# A Nanobody Against a Helical Face of Mixed Polarity

A protein surface that mixes hydrocarbon with charge poses a double problem: a binder must cover the nonpolar side chains while leaving nearby polar groups either solvated or paired. The site on this bacterial CHP02436-containing protein was of that kind, with isoleucine, phenylalanine and alanine set among acidic and basic residues on helices beside an N-terminal loop.

Target sequence: MERIDKIEFAEIVKNRTKKFVVDNIRLFRDLPKTEEARIIGRQLLRSSSSVGANYRAACRARSKAEFGAKLSIVVEEADESVFWMEIMIEAEIMHAEKINPLMAEGTEILKIVSAARRTTMEK

Starting nanobody: QLQLQESGPGLVKPSETLSLTCTVSGGSVTSGYYLWSWIRQPPGKGLEWIGHIYGGENTKYNPSLENRVTISVDTSKNQFSLKLSSVTAADTAVYYCARSRLTSSERLLIDYRGQGTLVTVSS

All structures and outcomes here came from computed interfaces, and none was tested by experiment. Each design made one replacement in the template, meaning the best design up to that point. Residues are numbered sequentially along each chain, without an antibody numbering scheme.

## 1. L35→Y

The CDR1 replacement L35→Y was predicted to weaken binding. Leucine had rested against target I12, whereas the tyrosine design could not be placed with confidence. A larger ring with a polar tip probably fitted this aliphatic contact poorly.

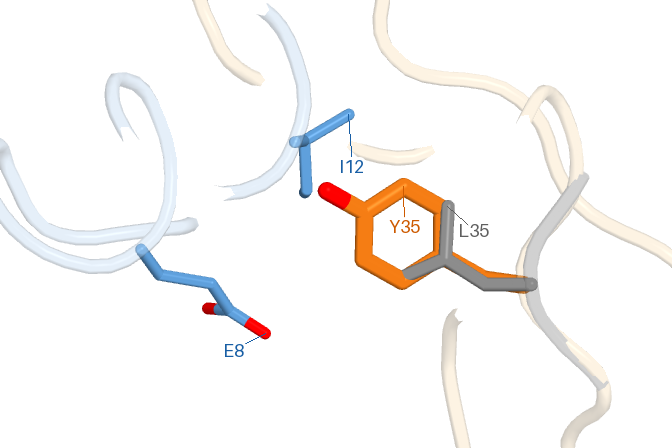
L35→Y is laid onto the template's pose, with the old side chain gray, the new one orange, and target E8 and I12 blue. Each close-up shows one of several predicted models, with close polar atoms joined by dashes; the discussion ignores those that don't recur across predictions.

## 2. Y33→F

Y33→F, also in CDR1, was predicted to be harmless but no improvement, so tyrosine stayed. It had lain against target R16, K19 and E105 and hydrogen-bonded to D23. Phenylalanine kept only the K19 and E105 contacts, suggesting that the ring alone sufficed in this template.

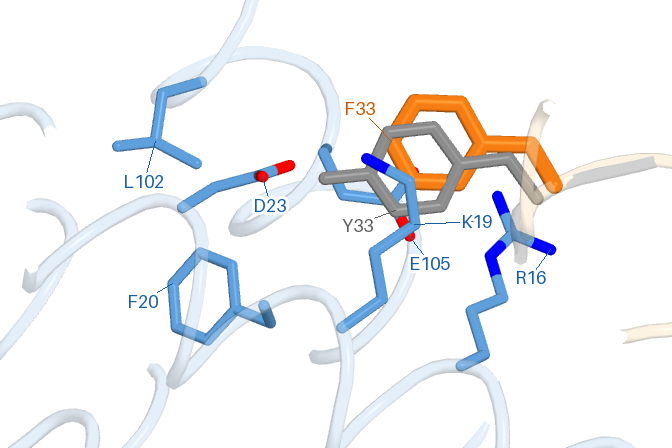
Y33→F is shown with target R16, K19, F20, D23 and E105.

## 3. L108→F

In CDR3, L108→F was predicted to be harmful. Leucine had contacted E2 and I4 of the target's N-terminal loop, with a hydrogen bond joining its backbone to that of E2. Phenylalanine gave no reliable pose, perhaps because a rigid ring hindered the close approach of the two chains.

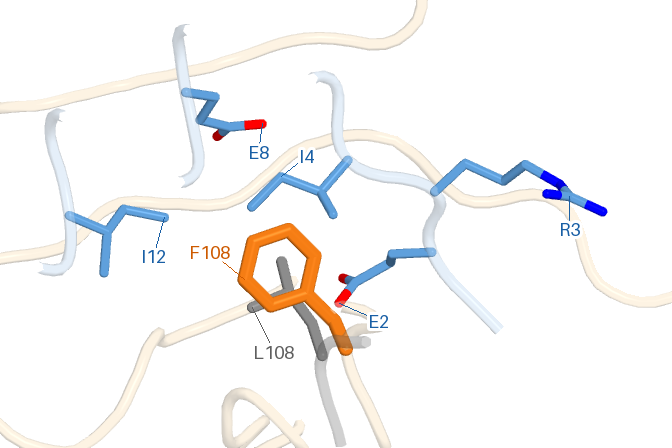
L108→F is shown with target E2, R3, I4, E8 and I12.

## 4. H52→F

Weaker binding was predicted for H52→F in CDR2. Histidine had hydrogen-bonded to target E8, and without it the binding geometry became uncertain. Phenylalanine offers a ring but no donor, which plausibly left the carboxylate short of a partner.

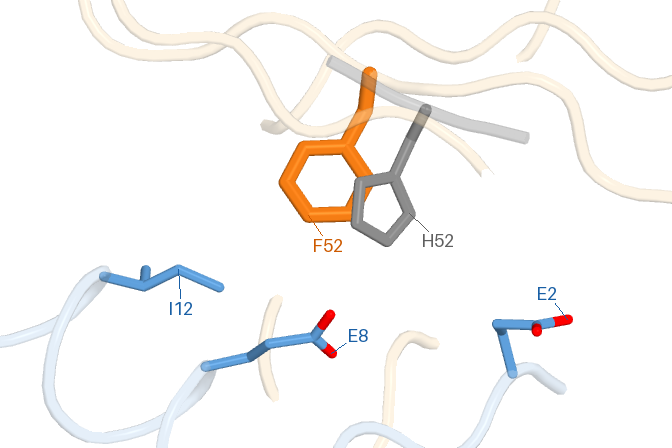
H52→F appears beside target E2, E8 and I12.

## 5. G32→S

G32→S in CDR1 was predicted to strengthen binding greatly, and this design became the template. Glycine had only grazed target R16 and K19, and serine touched N15 and R16 just as lightly. Elsewhere, binder H52 settled against target E8 and binder Y54 gained a hydrogen bond to target N15, while binder K60 lost its salt bridge to E8.

Serine's own contacts hardly explained so large a gain. Since glycine permits unusually many backbone conformations, replacing it may have steadied the loop and its neighbors.

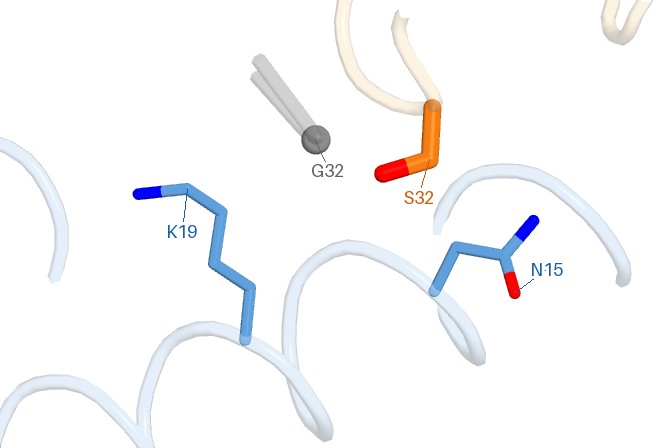
G32→S is shown with target N15 and K19.

## 6. L102→G

The CDR3 replacement L102→G was predicted to be very harmful. Leucine had bridged target F9, I12 and I112, while its backbone hydrogen-bonded to R16. The glycine design had no dependable pose. Removing the side chain presumably uncovered this hydrophobic cluster and may also have loosened the loop.

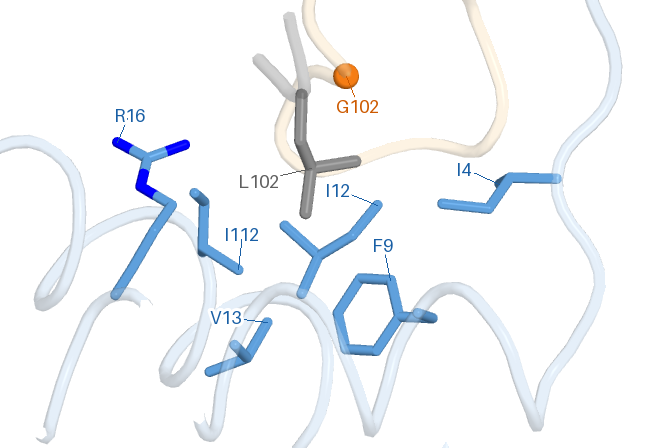
L102→G is laid onto the template's pose among target F9, I12, R16 and I112.

## 7. Y33→F

Repeated on the template carrying S32, Y33→F was predicted to weaken binding sharply. Tyrosine here had leaned on target R16 and E105, and the phenylalanine design could not be positioned reliably. This template showed no hydrogen bond from Y33 to target D23, so the contacts did not explain why the hydroxyl now mattered.

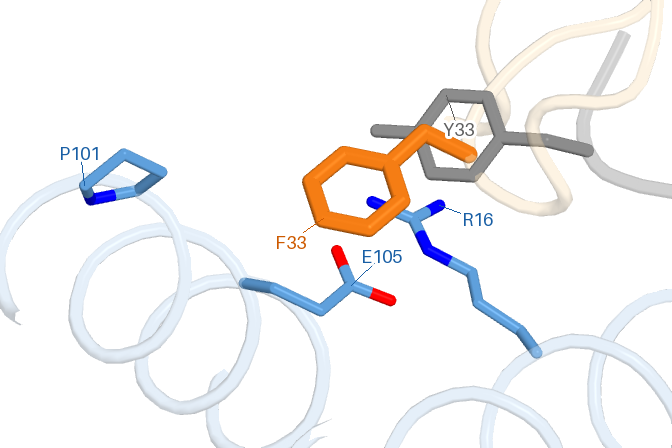
Y33→F appears with target R16, P101 and E105.

## 8. L35→Y

A large loss of binding was predicted when L35→Y was made on the S32 template. Leucine's contact with target I12 again gave way to an uncertain pose. Losses in two backgrounds supported the inference that there was little room for tyrosine.

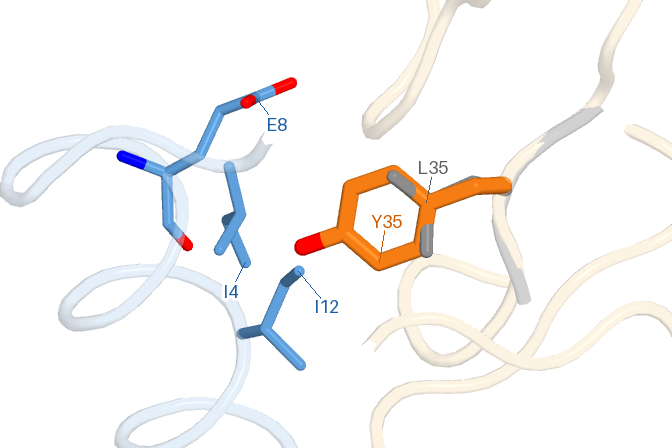
L35→Y is laid onto the template's pose near target I4, E8 and I12.

## 9. Y33→M

Y33→M was predicted to be strongly harmful. Tyrosine had lain against target R16 and E105, but no credible arrangement emerged with methionine. A flexible thioether lacks both the flat face and the hydroxyl of tyrosine, and probably made a poor substitute among these long charged side chains.

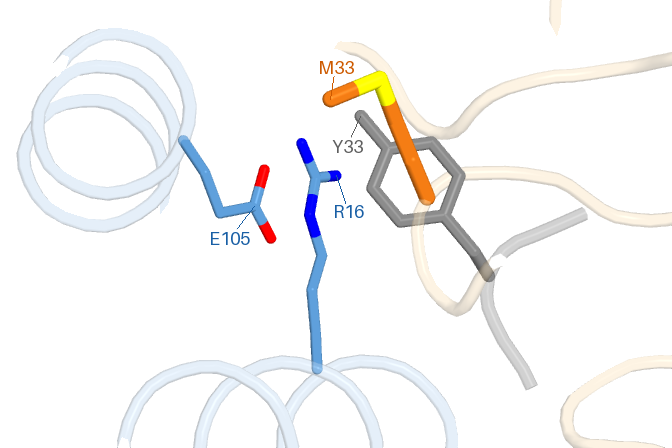
Y33→M is shown with target R16 and E105.

## 10. S104→M

S104→M in CDR3 was predicted to weaken binding. Serine and methionine both contacted target K111, so the longer side chain found no additional partner. It may have cost conformational freedom and placed nonpolar surface near a charge for no return.

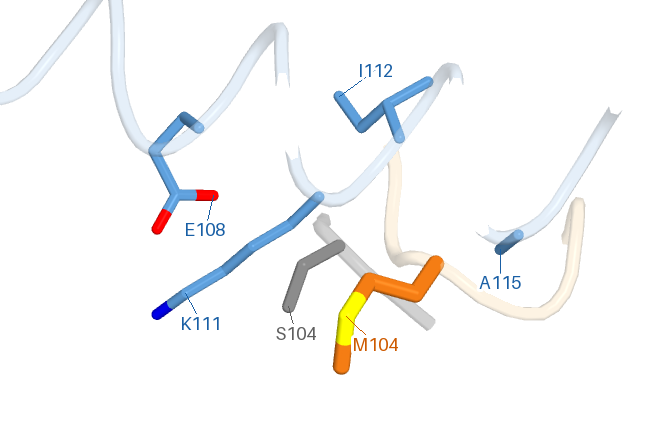
S104→M appears with target E108, K111, I112 and A115.

## 11. Y54→R

For Y54→R in CDR2, the prediction was much weaker binding. Tyrosine had covered target I12 and hydrogen-bonded to N15, whereas arginine yielded no trustworthy pose. Despite the nearby target glutamates, a long side chain ending in a strongly solvated charge apparently suited this uncharged pair badly.

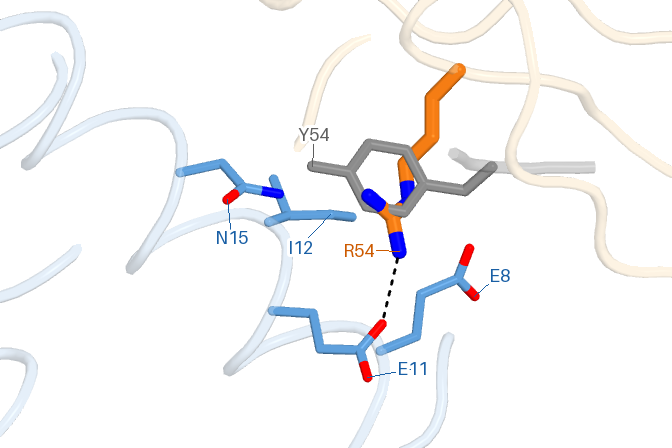
Y54→R is shown with target E8, E11, I12 and N15.

## 12. T103→I

T103→I in CDR3 was predicted to be harmful. Threonine had brushed target E108 and I112, while isoleucine made no consistent contact with the target. The added hydrocarbon thus found nothing to cover, although such faint contacts left the cause of the loss unclear.

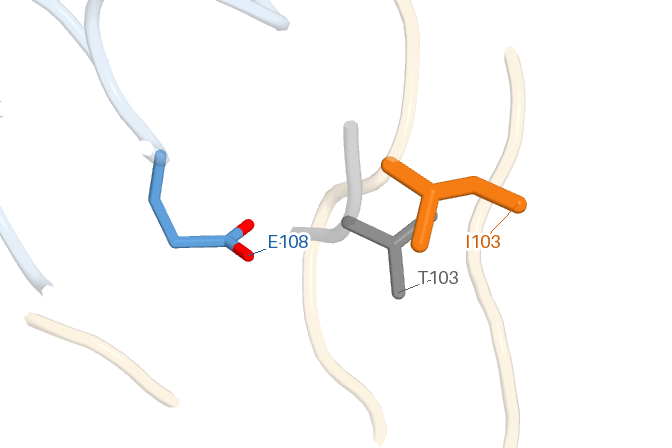
T103→I is shown with target E108.

## 13. Y54→Q

Y54→Q was predicted to be very helpful and joined S32 in the template. Like tyrosine, glutamine contacted target I12 and hydrogen-bonded to N15, but it also lay against N15 and bonded to the backbone of I12. Binder Y33 gained contact with target F20 and a hydrogen bond to D23, and binder L108 regained its backbone bond to target E2. Binder H52 lost its packing against target E8.

A slim, neutral amide can both donate and accept hydrogen bonds. It may have let the nanobody sit more snugly on the helix, which would account for the gains in the other loops.

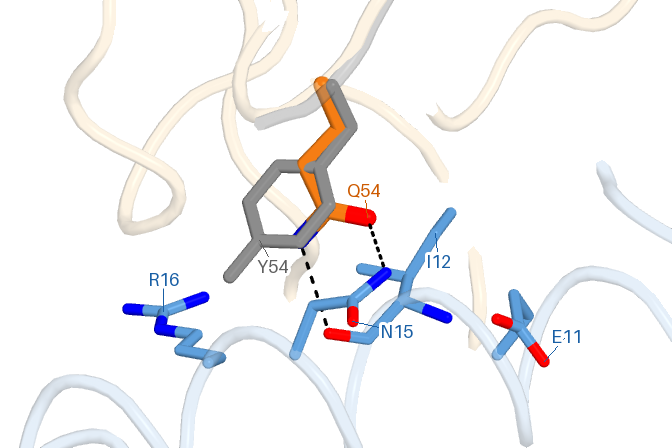
Y54→Q is shown with target E11, I12, N15 and R16, the old binder laid onto the new pose.

## 14. Y33→F

With S32 and Q54 in place, Y33→F was predicted to weaken binding severely. Tyrosine had nestled among target R16, K19, F20, D23 and E105, hydrogen-bonding to D23, and phenylalanine left the pose unresolved. Loss of that bond may have contributed, but it had been tolerated in design 2. The hydroxyl's value evidently depended on the rest of the binder.

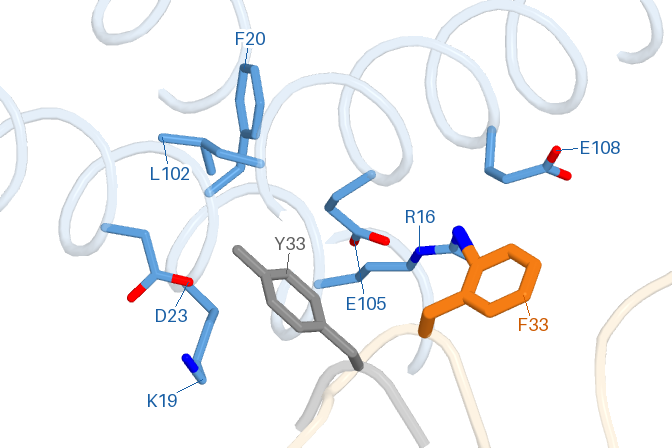
Y33→F appears among target R16, K19, F20, D23 and E105.

## 15. Q54→M

Q54→M was predicted to be harmful. Methionine preserved the contacts with target I12 and N15 and added E11, but formed neither of glutamine's hydrogen bonds. Because the two side chains are similar in size, the comparison suggested that the amide contributed more than shape alone.

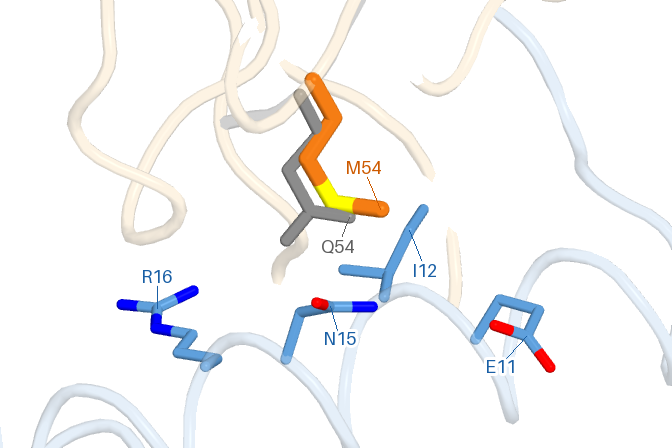
Q54→M is shown with target E11, I12, N15 and R16.

## 16. E106→L

Stronger binding was predicted for E106→L in CDR3, and the replacement was carried forward. Glutamate had touched target F9 and shared a backbone hydrogen bond with I4. Leucine gave up that bond, kept F9 and reached target A115, while binder L108 lost its backbone bond to target E2. Matching a nonpolar patch with a nonpolar side chain apparently outweighed both losses.

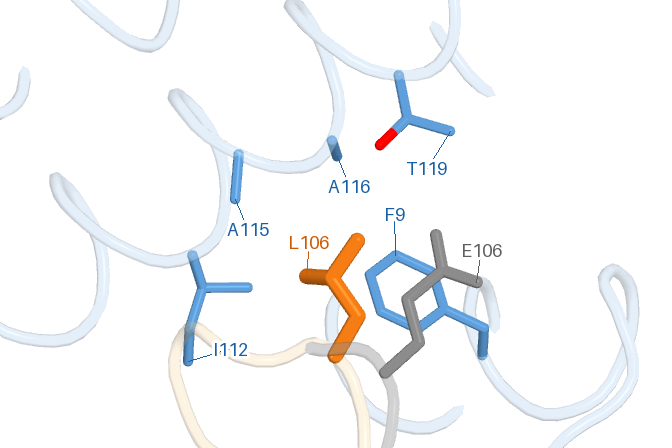
E106→L appears with target F9, I112, A115, A116 and T119.

## 17. S32→A

S32→A was predicted to leave binding essentially unchanged, and the template kept serine. Both residues rested against target N15 and K19. A close approach between the positive charges of binder R101 and target R16 disappeared without evident benefit. The serine hydroxyl therefore seemed dispensable, consistent with the earlier gain having come from giving glycine's position a small side chain.

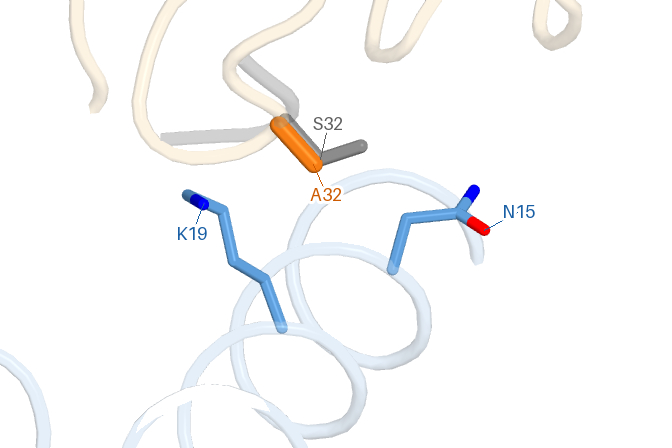
S32→A is shown with target N15 and K19.

## The final design and the demands of the site

Design 16 was the best overall. It carried G32→S + Y54→Q + E106→L, had a confidently modelled interface, and was predicted to bind far better than the start.

Final nanobody: QLQLQESGPGLVKPSETLSLTCTVSGGSVTSSYYLWSWIRQPPGKGLEWIGHIQGGENTKYNPSLENRVTISVDTSKNQFSLKLSSVTAADTAVYYCARSRLTSSLRLLIDYRGQGTLVTVSS

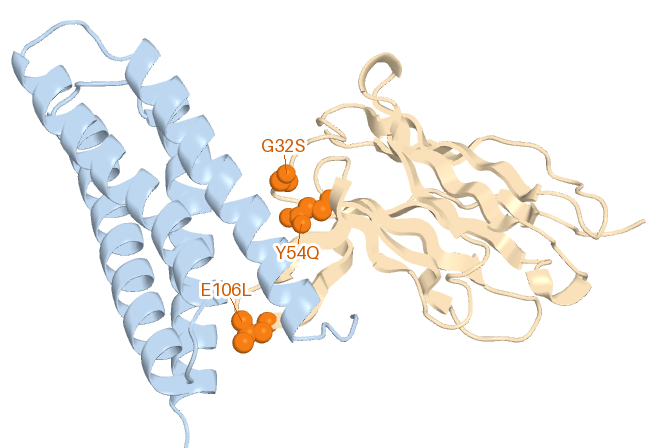
The final complex is shown with the target pale blue, the binder pale orange, and the side chains that differ from the start as orange spheres.

The predictions favored aliphatic side chains over the nonpolar parts of the site: binder L102 on target F9, I12 and I112, binder L35 on target I12, binder L106 on target F9 and A115, and binder L108 along the N-terminal loop. Around these they favored hydrogen-bonding partners, with binder H52 at target E8, binder Q54 at target N15 and the I12 backbone, and binder Y33 at target D23. At binder position 32, serine was preferred to glycine, and alanine served about as well as serine.

On the binder, the predictions disfavored the aromatic residues tried at 35 and 108, glycine at 102, arginine at 54, and larger nonpolar side chains at 103 and 104. They also disfavored removing the polar groups at 52 and 54 and, once S32 was present, at 33. Added hydrophobicity was predicted to help only at 106, where it replaced a charge facing a nonpolar patch.